# A minibinder against an Asp23/Gls24 family envelope stress response protein

The starting design was a 74-residue minibinder directed at an Asp23/Gls24 family envelope stress response protein from Verrucomicrobiota, or possibly one domain of it. All structures and binding outcomes described here were predicted by computation, and none was measured.

Target sequence: MEQQEPSIEIGDDQDGTLGQIKVNHTVVATIVKMAATSVKGVVGVGGSFIENVSALFSSKDYDKGVRVSEDEGGNYLIELRVHMEYGVELAKTAENLQLTVGKQVTNMTGKTVAAVDVIIEGVKMPEEVAASKKAAAEAAESE

Starting binder sequence: MKRPKFIVEMGPIAIRQNDFDDDEYSVSYNGNPYISMSREELKEFLEERKEEVKDDPKELEQMKLLLKIFFPDQ

Predicted structure:
Amino acid sequence: MEQQEPSIEIGDDQDGTLGQIKVNHTVVATIVKMAATSVKGVVGVGGSFIENVSALFSSKDYDKGVRVSEDEGGNYLIELRVHMEYGVELAKTAENLQLTVGKQVTNMTGKTVAAVDVIIEGVKMPEEVAASKKAAAEAAESE
Amino acid sequence: MKRPKFIVEMGPIAIRQNDFDDDEYSVSYNGNPYISMSREELKEFLEERKEEVKDDPKELEQMKLLLKIFFPDQ
């Protein structure tokens, strides 16, 4: 098995990039997830409740809910899959999410974000959200 | 041509909304290409799908949720 991590620009994209320097897209995805958890109305990323930190930030599933790619100029293209709380204004919440994610990624990587595409995979009912928060609080107190 | 602001994907249905001021939606069903629908057409489409899948509790709930999202009690 090769010890070297392959630089996968295989065949599909031979634009003559010489000696690429890239922030690991796993790191960018982590930044995106952190930013998304701060947006009111967003209750899940990639099927994980935002209170379930270990599932949300699992390195084995770093791209679960977040896909990061780059355009021709090296700007980030981010696709973000979320669940929102039922009853929120979806478009306003999606816009806040786009702005917050874009700003945070640029702040932490120094690279421009060309797009943040928000995909709403569902909503969670208020009682389900409350139950998730209560379970997380009780787990913290059950020592 | 503007990118969609957001997409709602549930079961076999994807709905794109590019701007809140427009009553135009782009809808894909079962992976087919997106087609344009007015808001009224979208409601009829979702109601038909809800009846079509009424015997599948999971898909029925998805259609009910789409209707509540896009057509809340107003």

The binder's first strand lay alongside a target strand, with Ile7 and Glu9 forming backbone hydrogen bonds to the stretch from target Val118 to Ile120. Binder Phe6 sat between that strand and a target helix bearing Leu90, Ala91 and Ala94. Binder Arg3 and Glu9 formed salt bridges with target Asp117 and Arg81, respectively, and the binder's second helix rested against target Tyr86, Leu90 and Val123. Each candidate was made from the best design so far, termed the parent, and compared with it.

1. Engineered into the starting design, I7T, V8L and F20M tightened predicted binding. Binder Thr7 kept the backbone pairing but no longer packed against target Ile119, while Leu8 met target Ile120 as valine had. In a binder loop, the flexible Met20 reached target Lys92 as well as Ala91. Elsewhere, binder Lys68 gained a backbone hydrogen bond to target Tyr86, and binder Lys5 lost one to target Gln98. No single change could be credited, and all three were carried forward.

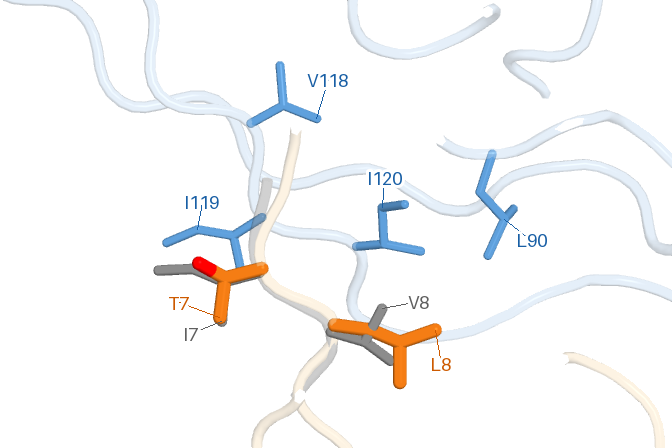
I7T and V8L beside target Leu90, Val118, Ile119 and Ile120, with old side chains in gray, new ones in orange and target residues in blue. These views use one predicted model apiece and draw its polar contacts as dashes; the description keeps to bonds found in a majority of the models.

2. With K5L, F6L and L65V, the binder was expected to bind less tightly. In the parent, Lys5 formed a salt bridge with target Glu95, Phe6 filled the hydrophobic site between target helix and strand, and Leu65 touched target Val123. Losing a charge and shrinking two nonpolar side chains may have undermined these contacts, but the candidate could not be placed reliably on the target. The parent was kept.

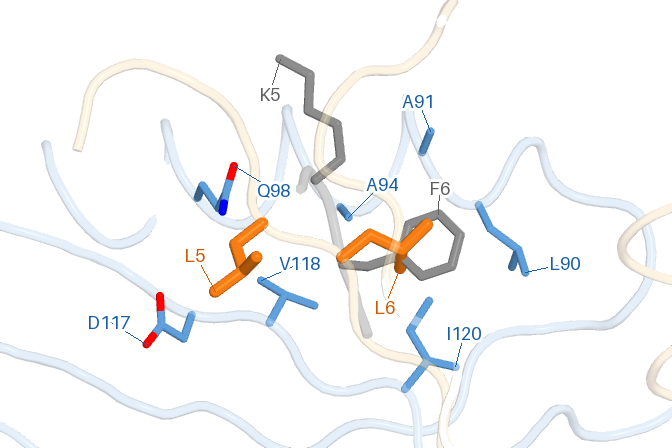
F6L and K5L near target Leu90, Ala91, Ala94, Gln98, Val118 and Ile120.

3. Per the model, E9M probably left recognition of the target intact. Methionine gave up the salt bridge to target Arg81 but retained the packing against Ile119 and the backbone bond to Ile120, which suggested that the charge was dispensable. The change was not adopted.

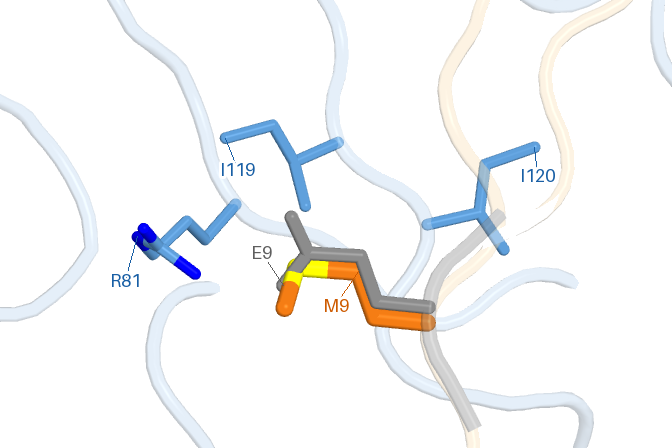
E9M beside target Arg81, Ile119 and Ile120.

4. After F6Y, Q62N and I69A, the modelled complex stayed about as stable as before. Binder Tyr6 kept an aromatic ring in the hydrophobic site, although it lost contact with target Val118. In the binder's second helix, Ala69 still touched target Val123 but fell short of Tyr86, and position 62 made no lasting contact in either form. The parent was retained.

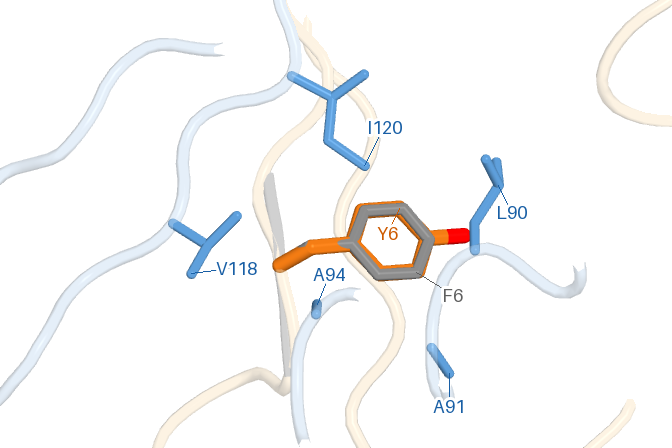
F6Y among target Leu90, Ala91, Ala94, Val118 and Ile120.

5. With P4A, F6L and E9Q, the binder held the target far less firmly in the prediction. Binder Pro4 had only grazed target Gln98, and the charge at position 9 had already appeared dispensable. Suspicion therefore fell on the loss of the Phe6 ring, shared with candidate 2, although there was no dependable pose to confirm it. The changes were discarded.

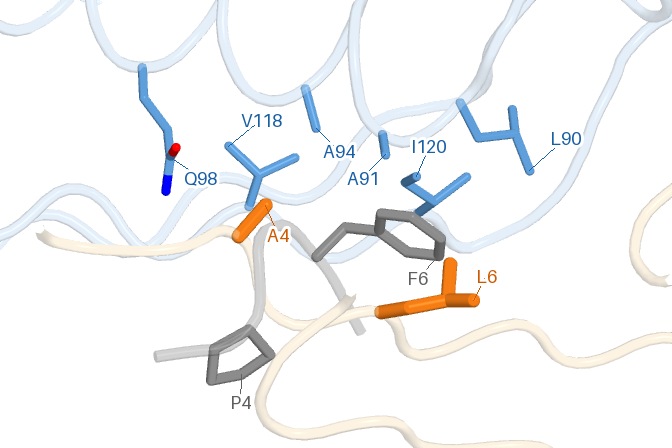
F6L and P4A near target Leu90, Ala91, Ala94, Gln98, Val118 and Ile120.

6. Introduced into the parent, F6I, T7M and M20D greatly loosened predicted binding, leaving the binder's placement uncertain. The aromatic ring was again absent, and position 7 lost a β-branched residue of the kind that favors strands. Aspartate also put a short, charged group where Met20 had packed against target Ala91 and Lys92. Any of these could have contributed, and none was kept.

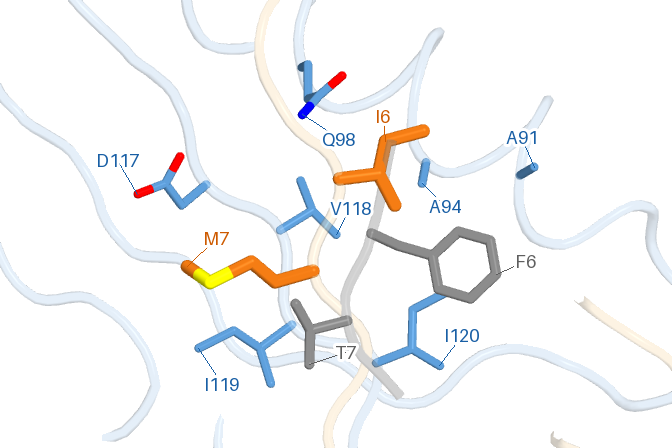
F6I and T7M near target Ala91, Ala94 and the strand from Asp117 to Ile120.

7. With T7W alone, the binder was expected to bind far less tightly. Binder Thr7 had paired through its backbone with target Val118 and Ile120. The bulky indole plausibly disturbed this pairing, though the modelled arrangement was too uncertain to show how. Threonine stayed.

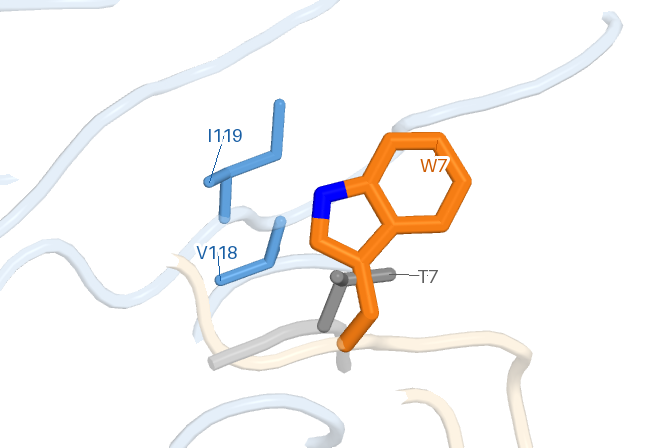
T7W beside target Val118 and Ile119.

8. Per the model, K5V, T7I and M20D probably impaired recognition of the target. Valine could not form the salt bridge from binder position 5 to target Glu95, whereas Ile7 merely restored the starting residue. Asp20, as in candidate 6, may have been a poor substitute for methionine against the target helix. No trustworthy complex emerged to separate these effects, and the parent stood.

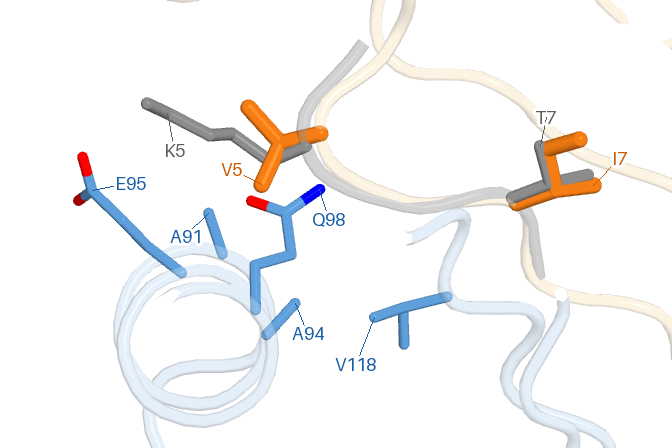
K5V and T7I near target Ala91, Ala94, Glu95, Gln98 and Val118.

9. Owing to K5S, F6W and L8Y, the predicted complex weakened. Serine removed the charge facing target Glu95, while larger aromatics replaced binder Phe6 and Leu8, both of which had lain against target Ile120. Crowding was a reasonable inference, but the binder's position was poorly defined. The candidate was set aside.

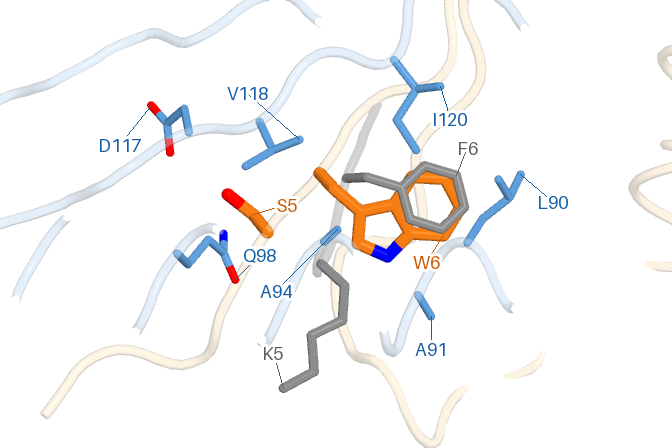
F6W and K5S near target Leu90, Ala91, Ala94, Gln98, Val118 and Ile120.

10. With N18F, the modelled binder held the target far more firmly. Neither asparagine nor phenylalanine at this binder loop position touched the target consistently, and binder Phe6 lost its contact with target Val118, so the contacts did not explain the gain. The new ring may have steadied the binder's own fold. This candidate became the parent.

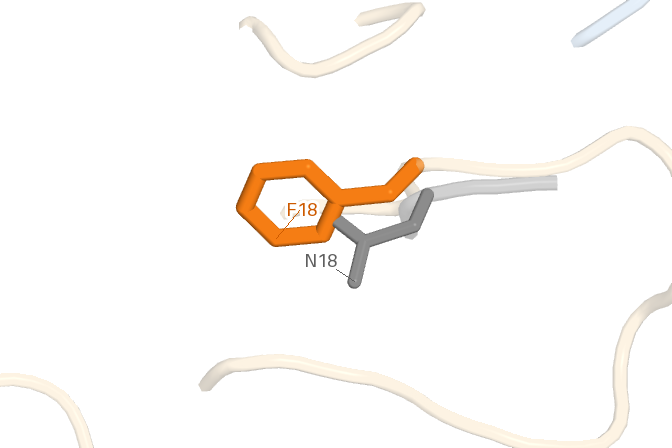
N18F in the binder, with no target residue near enough to be drawn.

11. Engineered into this parent, R3S, E9L and M10R loosened predicted binding. Binder Ser3 lost both the packing against target Ala115 and the salt bridge to Asp117. Leu9 kept the strand contacts but not the bridge to target Arg81, and Arg10 lost methionine's faint touch on target Glu121 and Gly122. Since E9M had been tolerated, the loss of Arg3 was a plausible cause, though it was not isolated. The parent was kept.

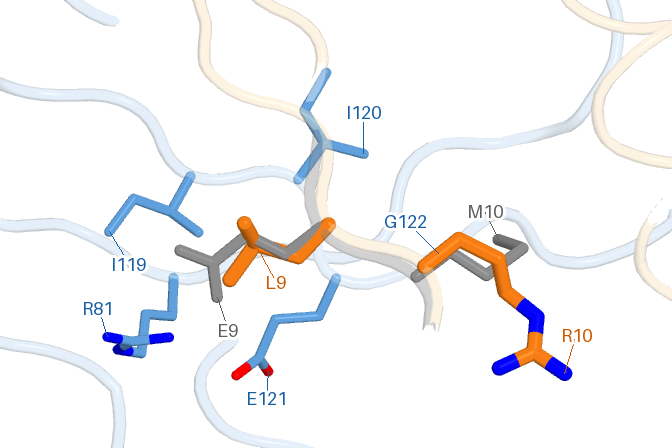
E9L and M10R beside target Arg81 and Ile119 through Gly122.

12. With E9Y, K68V and F70I, the binder was expected to bind much less tightly. Binder Tyr9 stayed paired with the target strand without bridging to Arg81. Val68 still leaned on target Tyr86 but lacked the backbone hydrogen bond, and Ile70 lost a marginal contact with target Leu90. Both polar interactions had been lost before at no evident cost, so the contacts explained little of so large a decline. The changes were dropped.

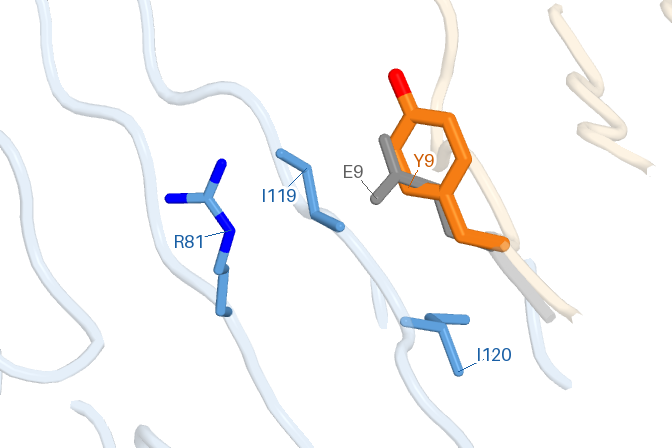
E9Y beside target Arg81, Ile119 and Ile120.

13. Per the model, K5V, D23E and Q62N probably enhanced recognition of the target. Binder Val5 remained against target Ala91 and exchanged the Glu95 salt bridge for a backbone hydrogen bond to Gln98. Binder Phe6 regained target Val118 and binder Ile69 reached target Leu90, although Lys68 lost its hydrogen bond to target Tyr86. Valine's preference for strands may have helped, in which case the other changes in candidate 8 had outweighed it. Binder positions 23 and 62 made no persistent target contact but could not be ruled out. All three changes passed into the new parent.

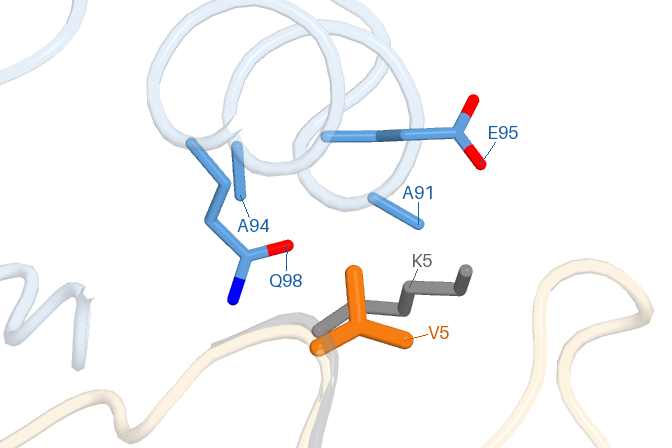
K5V beside target Ala91, Ala94, Glu95 and Gln98.

14. Following M10L, D55G and I69V, the computed complex held together much as before. Binder Val69, smaller but still branched and nonpolar, retained the contacts with target Tyr86, Leu90 and Val123. Leu10 brushed target Glu121 instead of Gly122, and binder loop position 55 remained unengaged. The parent was unchanged.

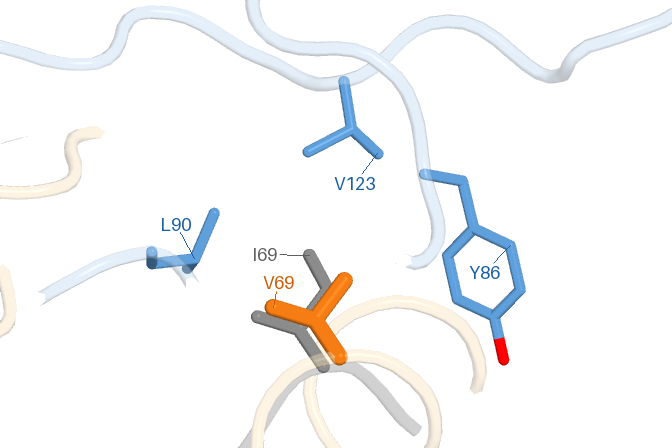
I69V beside target Tyr86, Leu90 and Val123.

15. With I69A alone, the binder was predicted to hold the target less firmly. Isoleucine had spanned target Tyr86, Leu90 and Val123, whereas alanine only skimmed Leu90. New contacts from binder Met10 to target Gly122 and from binder Phe70 to target Leu90 apparently did not compensate. The same change had been tolerated in candidate 4, alongside Tyr6 and in an earlier parent, so its cost seemed to depend on context. Isoleucine was retained.

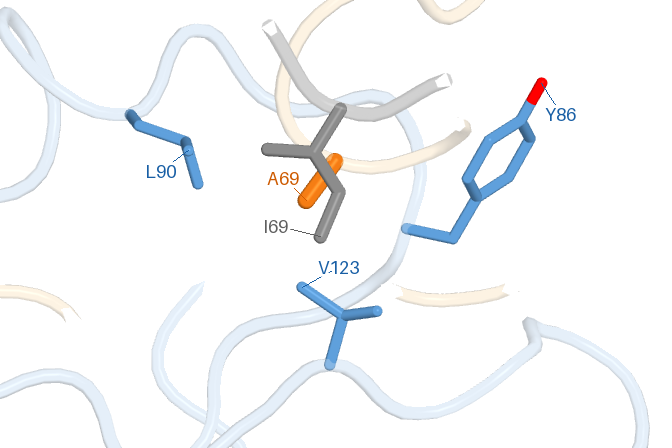
I69A beside target Tyr86, Leu90 and Val123.

16. Introduced into the current parent, T7W loosened predicted binding. The indole lay against target Asp117 and Ile119, but the backbone bond to Val118 was lost. Binder Val5 also parted from target Ala91, and binder Phe6 from target Ala94 and Val118. Accommodating tryptophan appeared to unseat the strand, consistent with candidate 7, and the change was not kept.

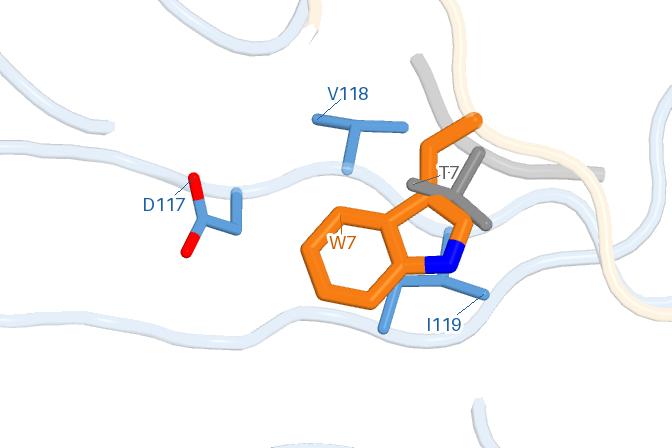
T7W beside target Asp117, Val118 and Ile119.

17. With L8E, the binder was expected to bind far less tightly. Binder Leu8 had packed against target Ile120, and burying a carboxylate on that nonpolar surface would probably be costly. No reliable pose was available to test this reading, and leucine stayed.

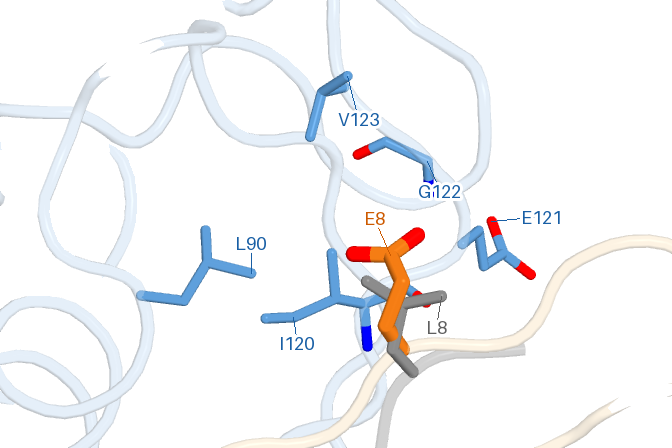
L8E, laid onto the parent's pose, near target Leu90 and Ile120 through Val123.

The best design overall was candidate 13, which carried K5V, I7T, V8L, N18F, F20M, D23E and Q62N and was predicted to bind far better than the starting design.

Final binder sequence: MKRPVFTLEMGPIAIRQFDMDDEEYSVSYNGNPYISMSREELKEFLEERKEEVKDDPKELENMKLLLKIFFPDQ

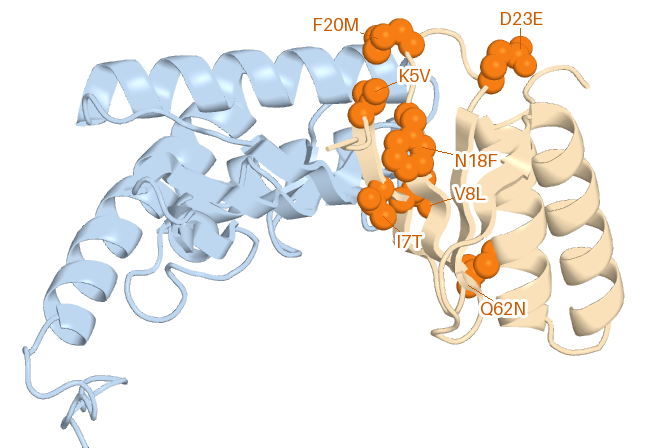
The whole final complex, with the target in pale blue, the binder in pale orange and side chains that differ from the start as orange spheres.

Against this target, the predictions favored a binder strand paired with target Val118 and Ile120. On that strand they favored phenylalanine at position 6 (tyrosine was tolerated), a compact residue such as threonine at 7 and a nonpolar one such as leucine at 8. Valine suited position 5 in the final design, and position 9 did not require a charge. Around this core, the favored binder placed Arg3 against target Asp117, Met20 on the target helix, and isoleucine or valine at 69 against target Tyr86, Leu90 and Val123. Binder Phe18 was strongly favored despite making no steady contact. The clearest things to avoid were tryptophan at 7, glutamate at 8 and, in the final background, alanine at 69. Leucine, isoleucine or tryptophan at 6 and aspartate at 20 also looked unfavorable, although they were tested only alongside other changes.